A tryptophan on the first helix, its broad ring keeping company with leucines and charged side chains, marks the surface we are going to look at. It belongs to our target, a MafI family immunity protein from Alteromonadales, and the binder was an antibody Fv. Every structure and binding effect I describe was computed, and none was measured.

Here is the target: MSTTEKWKLISEELLAAYKLLPSDIKESDFGYSKEDFLHYLSVNELRLAMEELDGVMENNISPGVLFWEHMINAANLMNRPEHATKYERFKIAT

And here is the starting antibody: VH: QVQLVQSGAEVKKPGSSVKVSCKASGGSIILHYISWVRQAPGQGLEYLGYILPIFDAQRYNQKFKGRVTITADKSTSTAYMELSSLRSEDTAVYYCARLGDSPLADDKRAYWGQGTMVTVSS VL: DVVMTQSPLSLPVTLGQPASISCRSSQSLVNDVGETLLYWFQQRPGQSPRRLIYKASNRDSGVPDRFSGSGSGTDFTLKISRVEAEDVGVYYCMQSYTSILTFGQGTKLEIK

Computed backbone of the complex, before any changes:
């Protein structure tokens, strides 16, 4: 798989997770936002996009198992096992 | 070809508001970031903010805190920028532009509107 | 805010000679995948800006090959190998690393 194909797959997973967010979200304590996620995604800041998206949910009920499955897939594609482990815990707690 | 067509020039008094339109032809704005940029006479380019219409997502330059509002009408493929509490230093040409990449759309080409002169004088 | 600093601000050039414009950012513009989020625009007198270069070194469609962009990190250069009369105008660098985009001050290119 080429580097470009890998980036596209990561972006697709993160966008799929984004689309599962509820319409009403409690504000993050640290200023994470849907707008910053979309920006990071648009400029291929894929790690920042992933971290922003999980930060958006910090004060919110889990969006569901599918959301965390997409986040785990993105983390694994990025070779970030610490993030994948964190998201597995969130998925299980759902 | 995509073309961004802006509304006509405006002369405004201090303290009033102006709303500039930006209509796309030959394509849709829905999946693209639409930015607003201004240029005072003889000066450089200054960024106001953007909208991504499909998600109704906006960000504004803090310099214009509370005075700028960017919206879009998806059915007419038209973006709007409203600047309130106008001052003489807001006299500028206001551009809409499609500047950034979007992972939502294949067309990565950049386009600028023709500009709208807004003159603020007593 | 990311500060973009251009030099020179005024650039008189003889027709047919090369021109070089420098742009410096207050922080790295390189993203996680190695792209450099730096762009060059040309504004001819009385016209809207036009993008010339995207992601530091990629020429837009329809831009003559005499225009080239280079640099990474914080230091960037736009080069015109042979200046032509239609190249007169103001050139701006811009960054998109942050969601609030910022421009350099502009470099006015003139034929002397």
């Amino acid at each position: 798989m080429s580097t470009t194909e890998k980036w596209k797959l990561i972006s697709e997973e993160l966008l799929a997770a984004y689309k599962l967010l509820p319409s009403d979200i409690k504000e993050s304590d640290f200023g994470y936002s849907k707008e910053d996620f979309l920006h990071y995604l648009s400029v291929n800041e894929l790690r920042l996009a992933m971290e922003e998206l999980d930060g958006v949910m910090e004060n919110n009920i889990s969006p569901g198992v599918l959301f965390w499955e997409h986040m785990i897939n993105a983390a694994n594609l990025m070779n970030r096992p610490e993030h994948a482990t964190k998201y597995e815990r969130f998925k299980i707690a759902t | 070809q995509v073309q961004l067509v802006q509304s006509g020039a405006e002369v405004k008094k201090p303290g009033s508001s102006v709303k500039v339109s930006c209509k796309a032809s030959g394509g849709s704005i829905i999946l693209h970031y639409i930015s607003w940029v201004r240029q005072a006479p003889g000066q450089g380019l200054e960024y106001l903010g953007y909208i991504l219409p499909i998600f109704d997502a906006q960000r504004y330059n803090q310099k214009f805190k509370g005075r700028v509002t960017i919206t879009a009408d998806k059915s007419t493929s038209t973006a709007y920028m409203e600047l309130s509490s106008l001052r003489s230093e807001d006299t500028a040409v206001y551009y809409c532009a499609r500047l950034g990449d979007s992972p939502l759309a294949d067309d990565k080409r950049a386009y600028w509107g023709q500009g709208t002169m807004v003159t603020v004088s007593s | 805010d990311v500060v973009m600093t251009q030099s020179p601000l005024s650039l008189p050039v003889t027709l047919g000679q090369p021109a070089s414009i420098s742009c410096r950012s207050s922080q790295s513009l390189v993203n996680d995948v190695g792209e450099t989020l730096l762009y060059w625009f040309q504004q001819r007198p009385g016209q809207s800006p036009r993008r010339l270069i995207y992601k530091a070194s990629n020429r837009d469609s329809g831009v003559p090959d005499r225009f080239s962009g280079s640099g990474s990190g914080t230091d960037f250069t736009l080069k015109i190998s042979r200046v032509e009369a239609e190249d007169v105008g103001v050139y701006y660098c811009m960054q998109s690393y942050t969601s609030i985009l910022t421009f350099g001050q502009g470099t006015k290119l003139e034929i002397k």

I'll label antibody residues HC or LC, for heavy or light chain, numbered sequentially along each chain rather than by an antibody scheme. Residues without a chain label are the target's. Each variant was built on the running best and compared with it.

We begin with HC P103R, in CDR-H3. The starting antibody could not be placed reliably on the target, so the proline had no contacts we could trust. Computed binding went down. The arginine variant had no dependable placement either, which left the drop without a structural explanation.

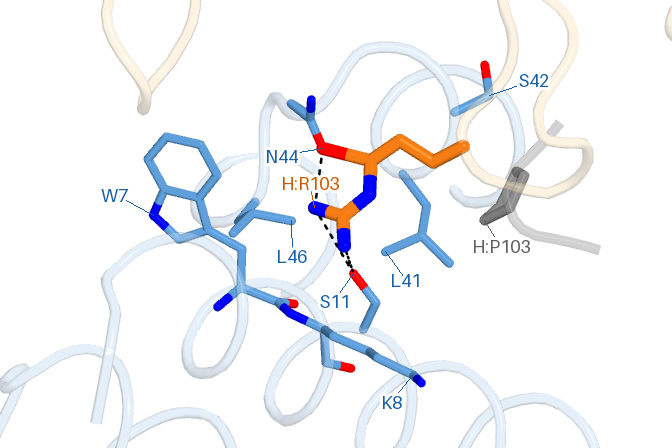
HC P103R is shown with the old side chain gray, the new one orange, and target residues, including Leu41, Ser42 and Asn44, blue. Dashes in these pictures mark polar contacts in a single prediction; the text goes by what most predictions agree on, which may be fewer bonds.

HC Y33A cut a CDR-H1 tyrosine, its partners likewise unknown, back to a methyl group. The swap was predicted to be deleterious. The ring or its hydroxyl may have been useful, but the complex remained too uncertain to say how.

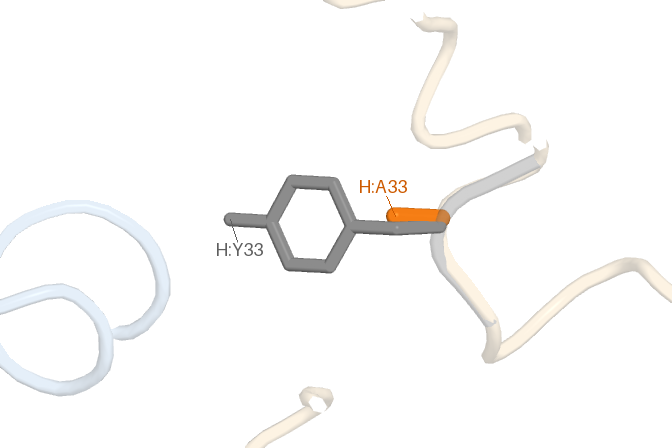
HC Y33A is shown with the old binder laid onto the new pose and no target residue near enough to draw.

On the light chain, LC D32L + LC T98S changed a CDR-L1 aspartate and a CDR-L3 threonine, neither with assignable contacts. Predicted affinity was lower. With two swaps and still no settled geometry, I can't blame either one, and the start remained the running best.

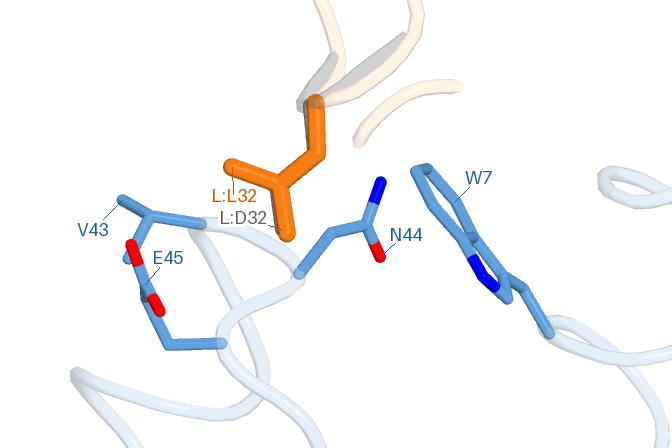
LC D32L is shown near Trp7, Val43, Asn44 and Glu45, with the old binder laid onto the new pose.

LC D32E lengthened that same aspartate by one methylene and kept its charge. Computed binding went up sharply, and this became the running best. The antibody now took a well-defined position, with LC Glu32 lying against Glu45, Leu46 and Arg47. It hydrogen bonded to the main chain of Leu46 and Arg47 and made a backbone hydrogen bond with Glu45, despite their like charges. Exposed amides at the start of a helix suit a carboxylate, and the longer side chain may have reached them more comfortably.

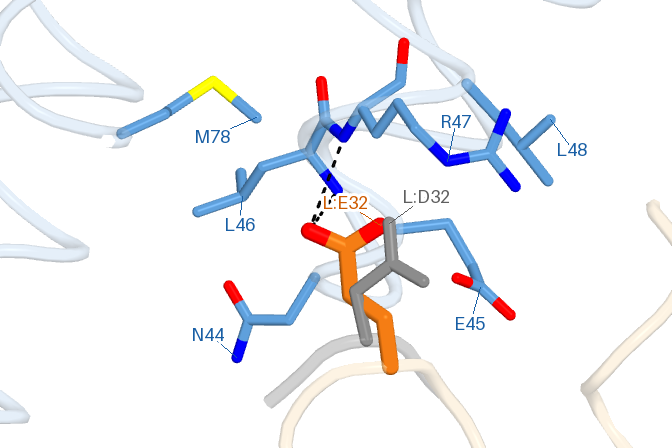
LC D32E is shown with Asn44, Glu45, Leu46, Arg47, Leu48 and Met78.

LC Y97R replaced a CDR-L3 tyrosine that rested on Glu45, hydrogen bonded to it, and made a backbone hydrogen bond with His39. Predicted affinity was much lower. The arginine kept the His39 bond and formed a salt bridge with Glu45, so the contacts don't readily explain the loss. Perhaps the charge pair did not repay the cost of fitting and desolvating a guanidinium group.

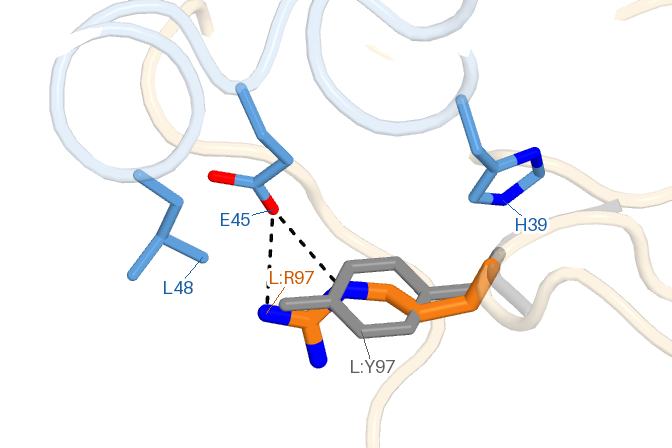
LC Y97R is shown with His39, Glu45 and Leu48.

Over in CDR-H2, HC F55E put an acid in place of a phenylalanine that touched Leu15, Tyr18 and Leu38. This was predicted to be beneficial and was carried forward. The glutamate gave up Leu15 but stayed against Tyr18 and Leu38, adding a hydrogen bond to Tyr18 and a backbone hydrogen bond with Lys34. Its methylenes probably preserved enough packing while its tip found a polar partner.

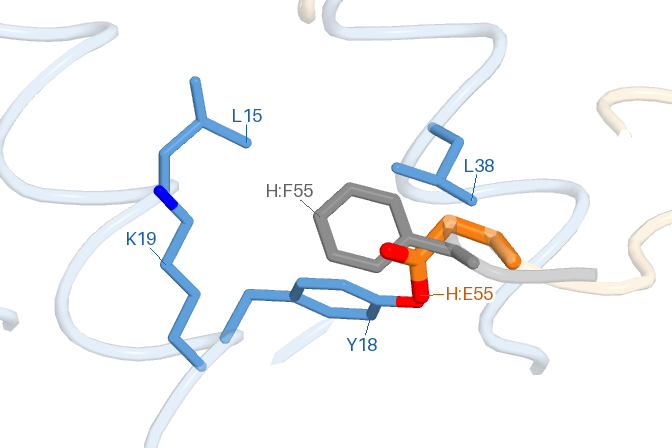
HC F55E is shown with Leu15, Tyr18, Lys19 and Leu38.

HC P103Q returned to the CDR-H3 proline, which now sat against Leu41 and Ser42. Computed binding went down steeply. The glutamine left Leu41 for Asn44 and formed a hydrogen bond between its own backbone and that of Ser42. Elsewhere, HC Leu104 gained Leu38 and Leu41, and HC Glu55 formed a salt bridge with Lys19. Since these additions didn't compensate, I suspect proline's ring had been holding the loop in a favorable shape.

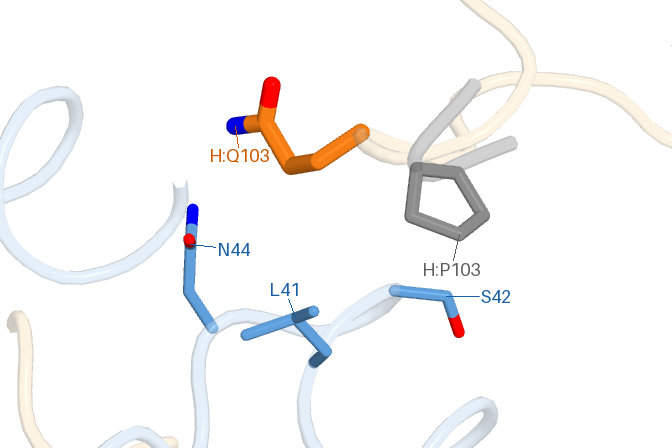
HC P103Q is shown with Leu41, Ser42 and Asn44, the old binder superposed on the new pose.

HC Q58T shortened a CDR-H2 glutamine that only grazed Glu35. The swap was predicted to be neutral and was not kept. Threonine made the same glancing contact, suggesting that neither side chain contributed much.

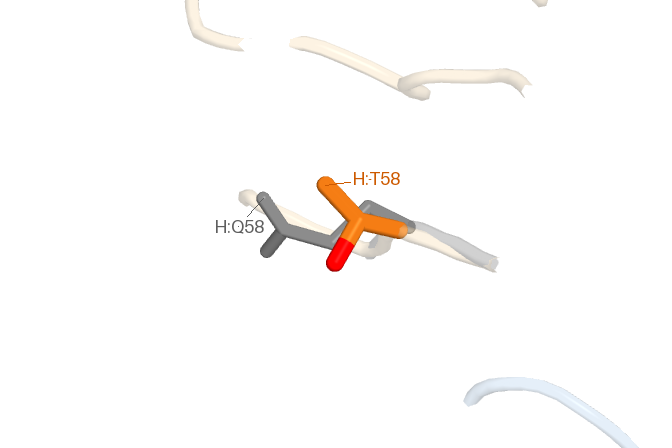
HC Q58T is shown with no target residue close enough to draw.

Next came HC K108N + LC Y97K. The CDR-H3 lysine had no persistent contact with the target, while the tyrosine was the one engaging Glu45 and His39. Predicted affinity was higher, and both swaps entered the running best. HC Asn108 also lacked a steady partner, and LC Lys97 kept only the backbone bond with His39, while LC Glu32 gained packing against Arg47. These contacts explain little, and neither swap was tested alone. Given how arginine fared at LC 97, positive charge by itself seems an unlikely answer.

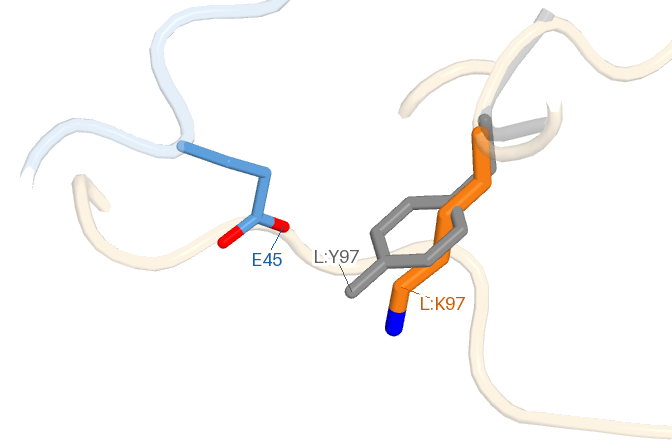
LC Y97K is shown with Glu45.

HC E55Y + HC P103Y introduced two aromatic rings. The glutamate had engaged Tyr18, Lys34 and Leu38, and the proline now touched Leu38, Leu41 and Ser42. The pair was predicted to be deleterious. HC Tyr55 retained the packing but lost the hydrogen bonds. HC Tyr103 lay against Ser42 and Asn44, bonding backbone to backbone with Ser42, as HC Leu104 took over Leu38 and Leu41. LC Glu35 also lost its hydrogen bond to Asn44. Either the missing polar contacts or a rearranged CDR-H3 could have been responsible.

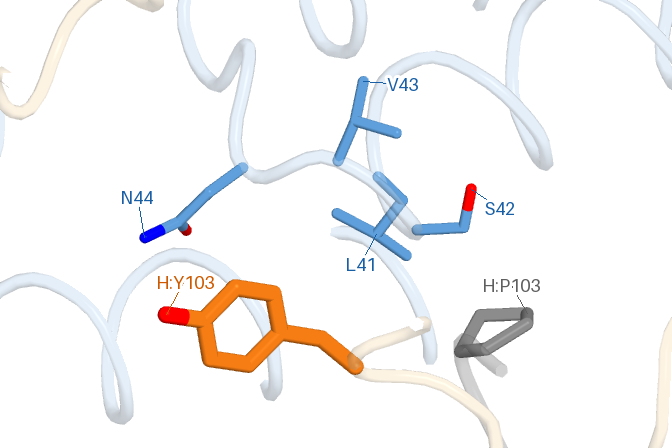
HC P103Y is shown with Leu41, Ser42, Val43 and Asn44, the old binder laid onto the new pose.

HC P103Y + LC E32D combined the same proline swap with a shortening of the glutamate that lay along Glu45, Leu46 and Arg47. Computed binding went down a long way. The tyrosine covered the proline's partners plus Leu15 and made a backbone hydrogen bond with Ser42, while HC Leu104 lost Leu15. The aspartate kept the hydrogen bonds but no longer packed against Leu46. That hints that glutamate's advantage lay partly in packing, though this pair cannot isolate the aspartate's effect.

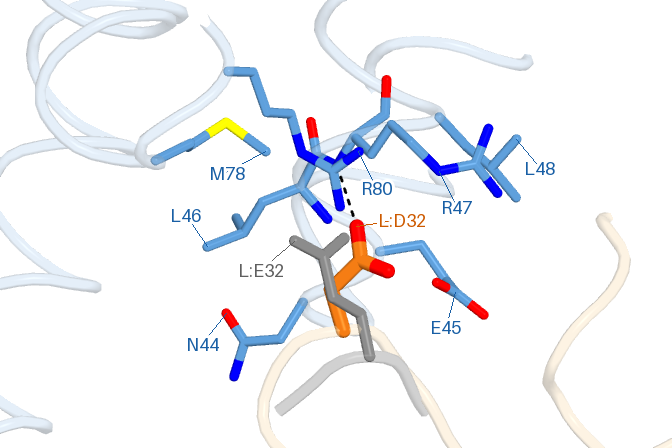
LC E32D is shown among target residues including Glu45, Leu46, Arg47 and Arg80.

What about HC P103Y alone, replacing just the proline over Leu38, Leu41 and Ser42? Predicted affinity was far lower. The tyrosine again added Leu15 and the bond with Ser42, while HC Glu55 lost its backbone bond with Lys34. So this swap was enough for a large loss, plausibly because a wider footprint could not replace proline's compact shape and stiffness.

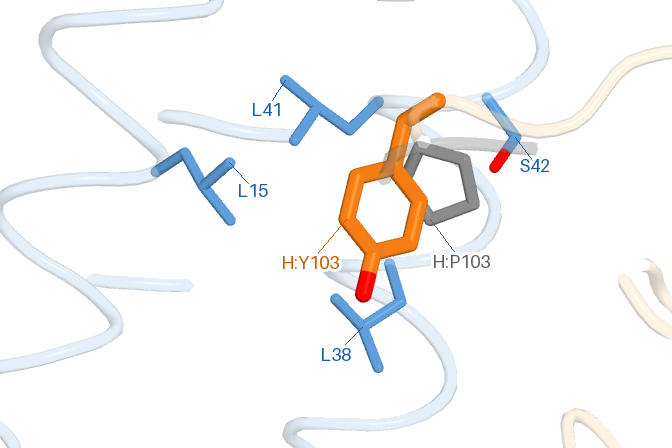
HC P103Y is shown with Leu15, Leu38, Leu41 and Ser42.

Back in CDR-L1, LC N31F replaced an asparagine that hydrogen bonded to the Val43 backbone and leaned on Glu45. It was predicted to be strongly deleterious. The ring touched Tyr40, Val43, Glu45 and Leu48, and LC Glu32 gained a salt bridge with Arg47, but the Val43 bond was gone. Across the interface, HC Tyr33, HC Glu55 and HC Arg59 lost hydrogen bonds to His39, Lys34 and Ser33, respectively. The extra bulk may have nudged the whole antibody out of register.

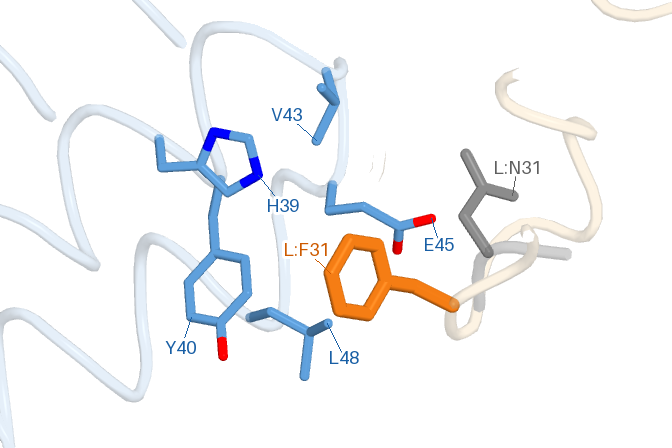
LC N31F is shown with His39, Tyr40, Val43, Glu45 and Leu48, the old binder superposed on the new pose.

HC A57Y + LC E35M changed a CDR-H2 alanine nestled against the target's Glu35 and the CDR-L1 glutamate that hydrogen bonded to Asn44. Computed binding went down markedly. The tyrosine contacted Lys34, Glu35 and Leu38 and hydrogen bonded to Tyr18, while the methionine merely rested on Trp7 and Asn44. HC Tyr33 lost its bonds to the Leu38 and His39 backbone, and HC Glu55 its bond with Lys34. Packing seems to have been a poor trade for those hydrogen bonds, though I can't divide the cost between the swaps.

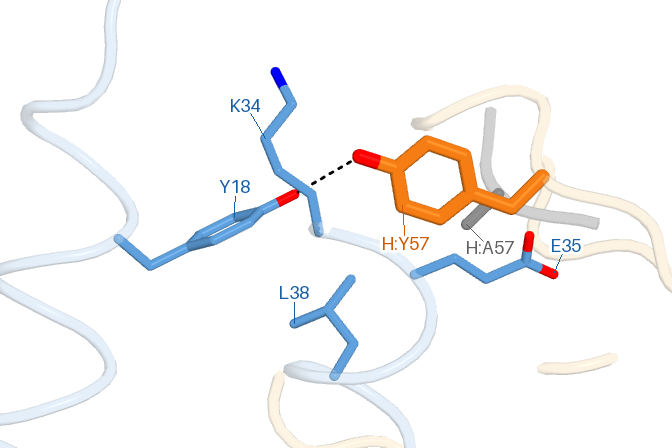
HC A57Y is shown with Tyr18, Lys34, Glu35 and Leu38.

HC D56S removed a CDR-H2 charge that just brushed Lys34 and Glu35. Predicted affinity was essentially unchanged, and the running best stood. Serine stayed equally peripheral, so the charge probably mattered little there.

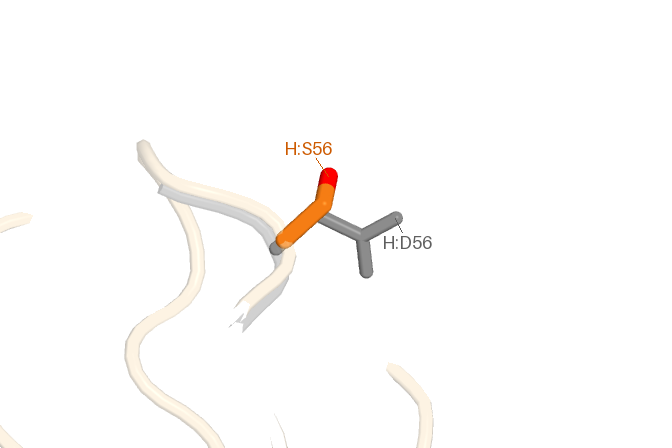
HC D56S is shown without target residues, none being near enough to draw.

In HC L52I + LC E35Y, the CDR-H2 leucine had only faint contact with Leu38, and the glutamate was again the partner of Asn44. Predicted affinity was much lower, and the antibody could no longer be placed reliably. That left no new contacts to inspect. Losing the Asn44 bond to a bulky ring is a reasonable suspect, but the branched isoleucine may also have contributed.

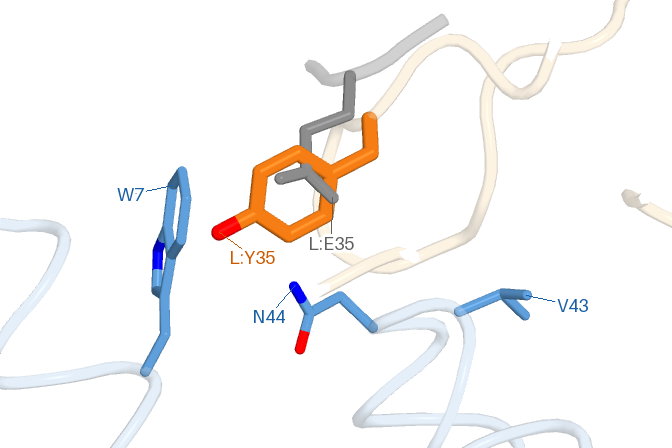
LC E35Y is shown near Trp7, Val43 and Asn44, with the variant laid onto the earlier design's pose.

HC Q58T + HC P103I altered the glutamine at the fringe of Glu35 and the proline on Leu38, Leu41 and Ser42. The combination was predicted to be highly deleterious. Threonine remained marginal, isoleucine kept the proline's partners and added Leu15, and HC Ala57 lost touch with Glu35. Because HC Q58T had been neutral on an earlier background, isoleucine is the likelier cause. Hydrophobicity apparently could not stand in for the proline ring.

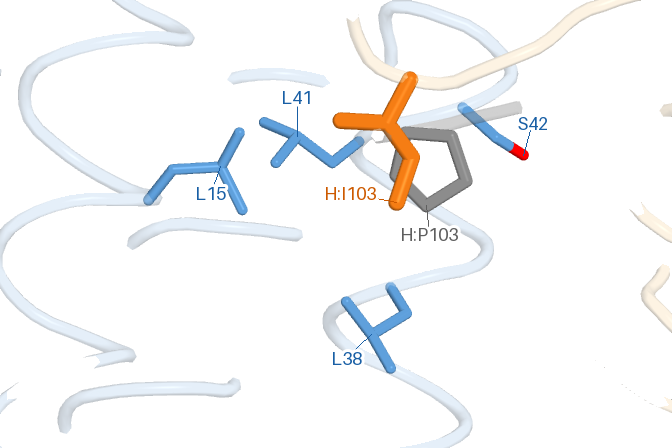
HC P103I is shown with Leu15, Leu38, Leu41 and Ser42.

HC L52M + LC S96I changed the leucine that skimmed Leu38 and a CDR-L3 serine that scarcely reached His39 and Val43. Computed binding held about level, and the pair was not carried forward. Methionine still only skimmed Leu38, isoleucine settled against Val43, and HC Arg59 gained a salt bridge with Glu35. These additions were presumably minor or offset by other costs.

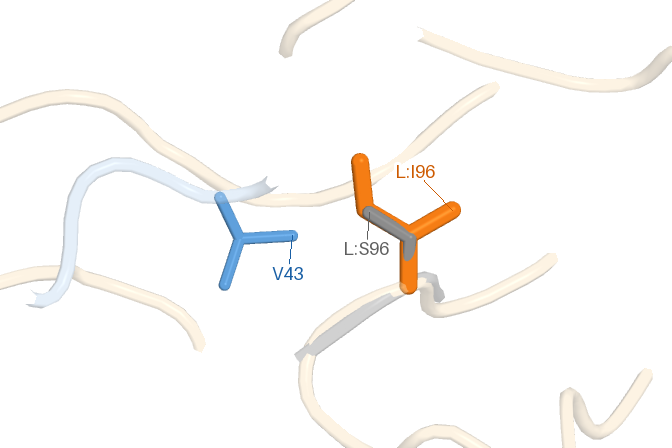
LC S96I is shown with Val43.

The best design overall therefore carried HC F55E + HC K108N + LC D32E + LC Y97K, with a confidently modelled interface and far higher predicted affinity than the start.

Here is its sequence: VH: QVQLVQSGAEVKKPGSSVKVSCKASGGSIILHYISWVRQAPGQGLEYLGYILPIEDAQRYNQKFKGRVTITADKSTSTAYMELSSLRSEDTAVYYCARLGDSPLADDNRAYWGQGTMVTVSS VL: DVVMTQSPLSLPVTLGQPASISCRSSQSLVNEVGETLLYWFQQRPGQSPRRLIYKASNRDSGVPDRFSGSGSGTDFTLKISRVEAEDVGVYYCMQSKTSILTFGQGTKLEIK

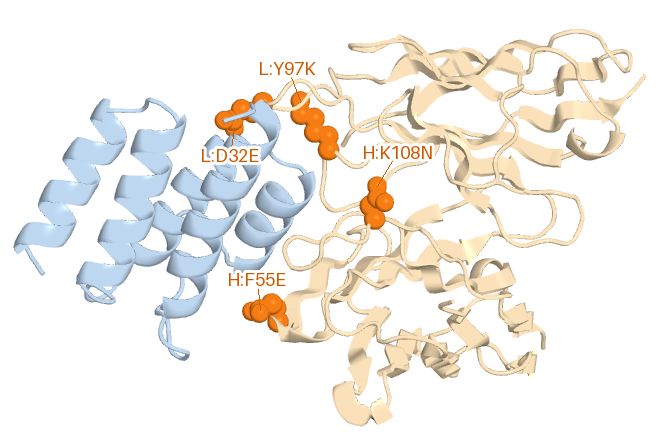
The whole final complex is shown with the target pale blue, the binder pale orange, and side chains that differ from the start as orange spheres.

So what did this target want? The predictions most clearly favored glutamate at LC 32, meeting the Leu46 and Arg47 backbone, and proline at HC 103, seated on Leu38, Leu41 and Ser42. They also preferred glutamate to phenylalanine at HC 55, where it could both pack against Tyr18 and hydrogen bond to it.

Around these, the predictions favored side chains that hydrogen bonded to the target's main chain: tyrosine at HC 33 for Leu38 and His39, and a small polar asparagine at LC 31 for Val43. The case for LC Glu35, a small HC Ala57, LC Lys97 and HC Asn108 rested on paired swaps. Other contacts were never varied, including HC Arg59 with Ser33 and Asp36, HC Leu104 on Leu15, LC Leu37 on Val43, LC Ser99 on His39, and LC Val33 on Trp7, the tryptophan we began with.

The predictions argued against replacing the HC 103 proline, putting arginine at LC 97, or trading hydrogen bonds for bulky nonpolar groups in CDR-L1, and they were indifferent to the swaps at the fringe positions HC 56 and HC 58. Several variants touched more of this target and still had lower predicted affinity, so the approach they support is to judge each new contact by what it disturbs across the rest of the interface.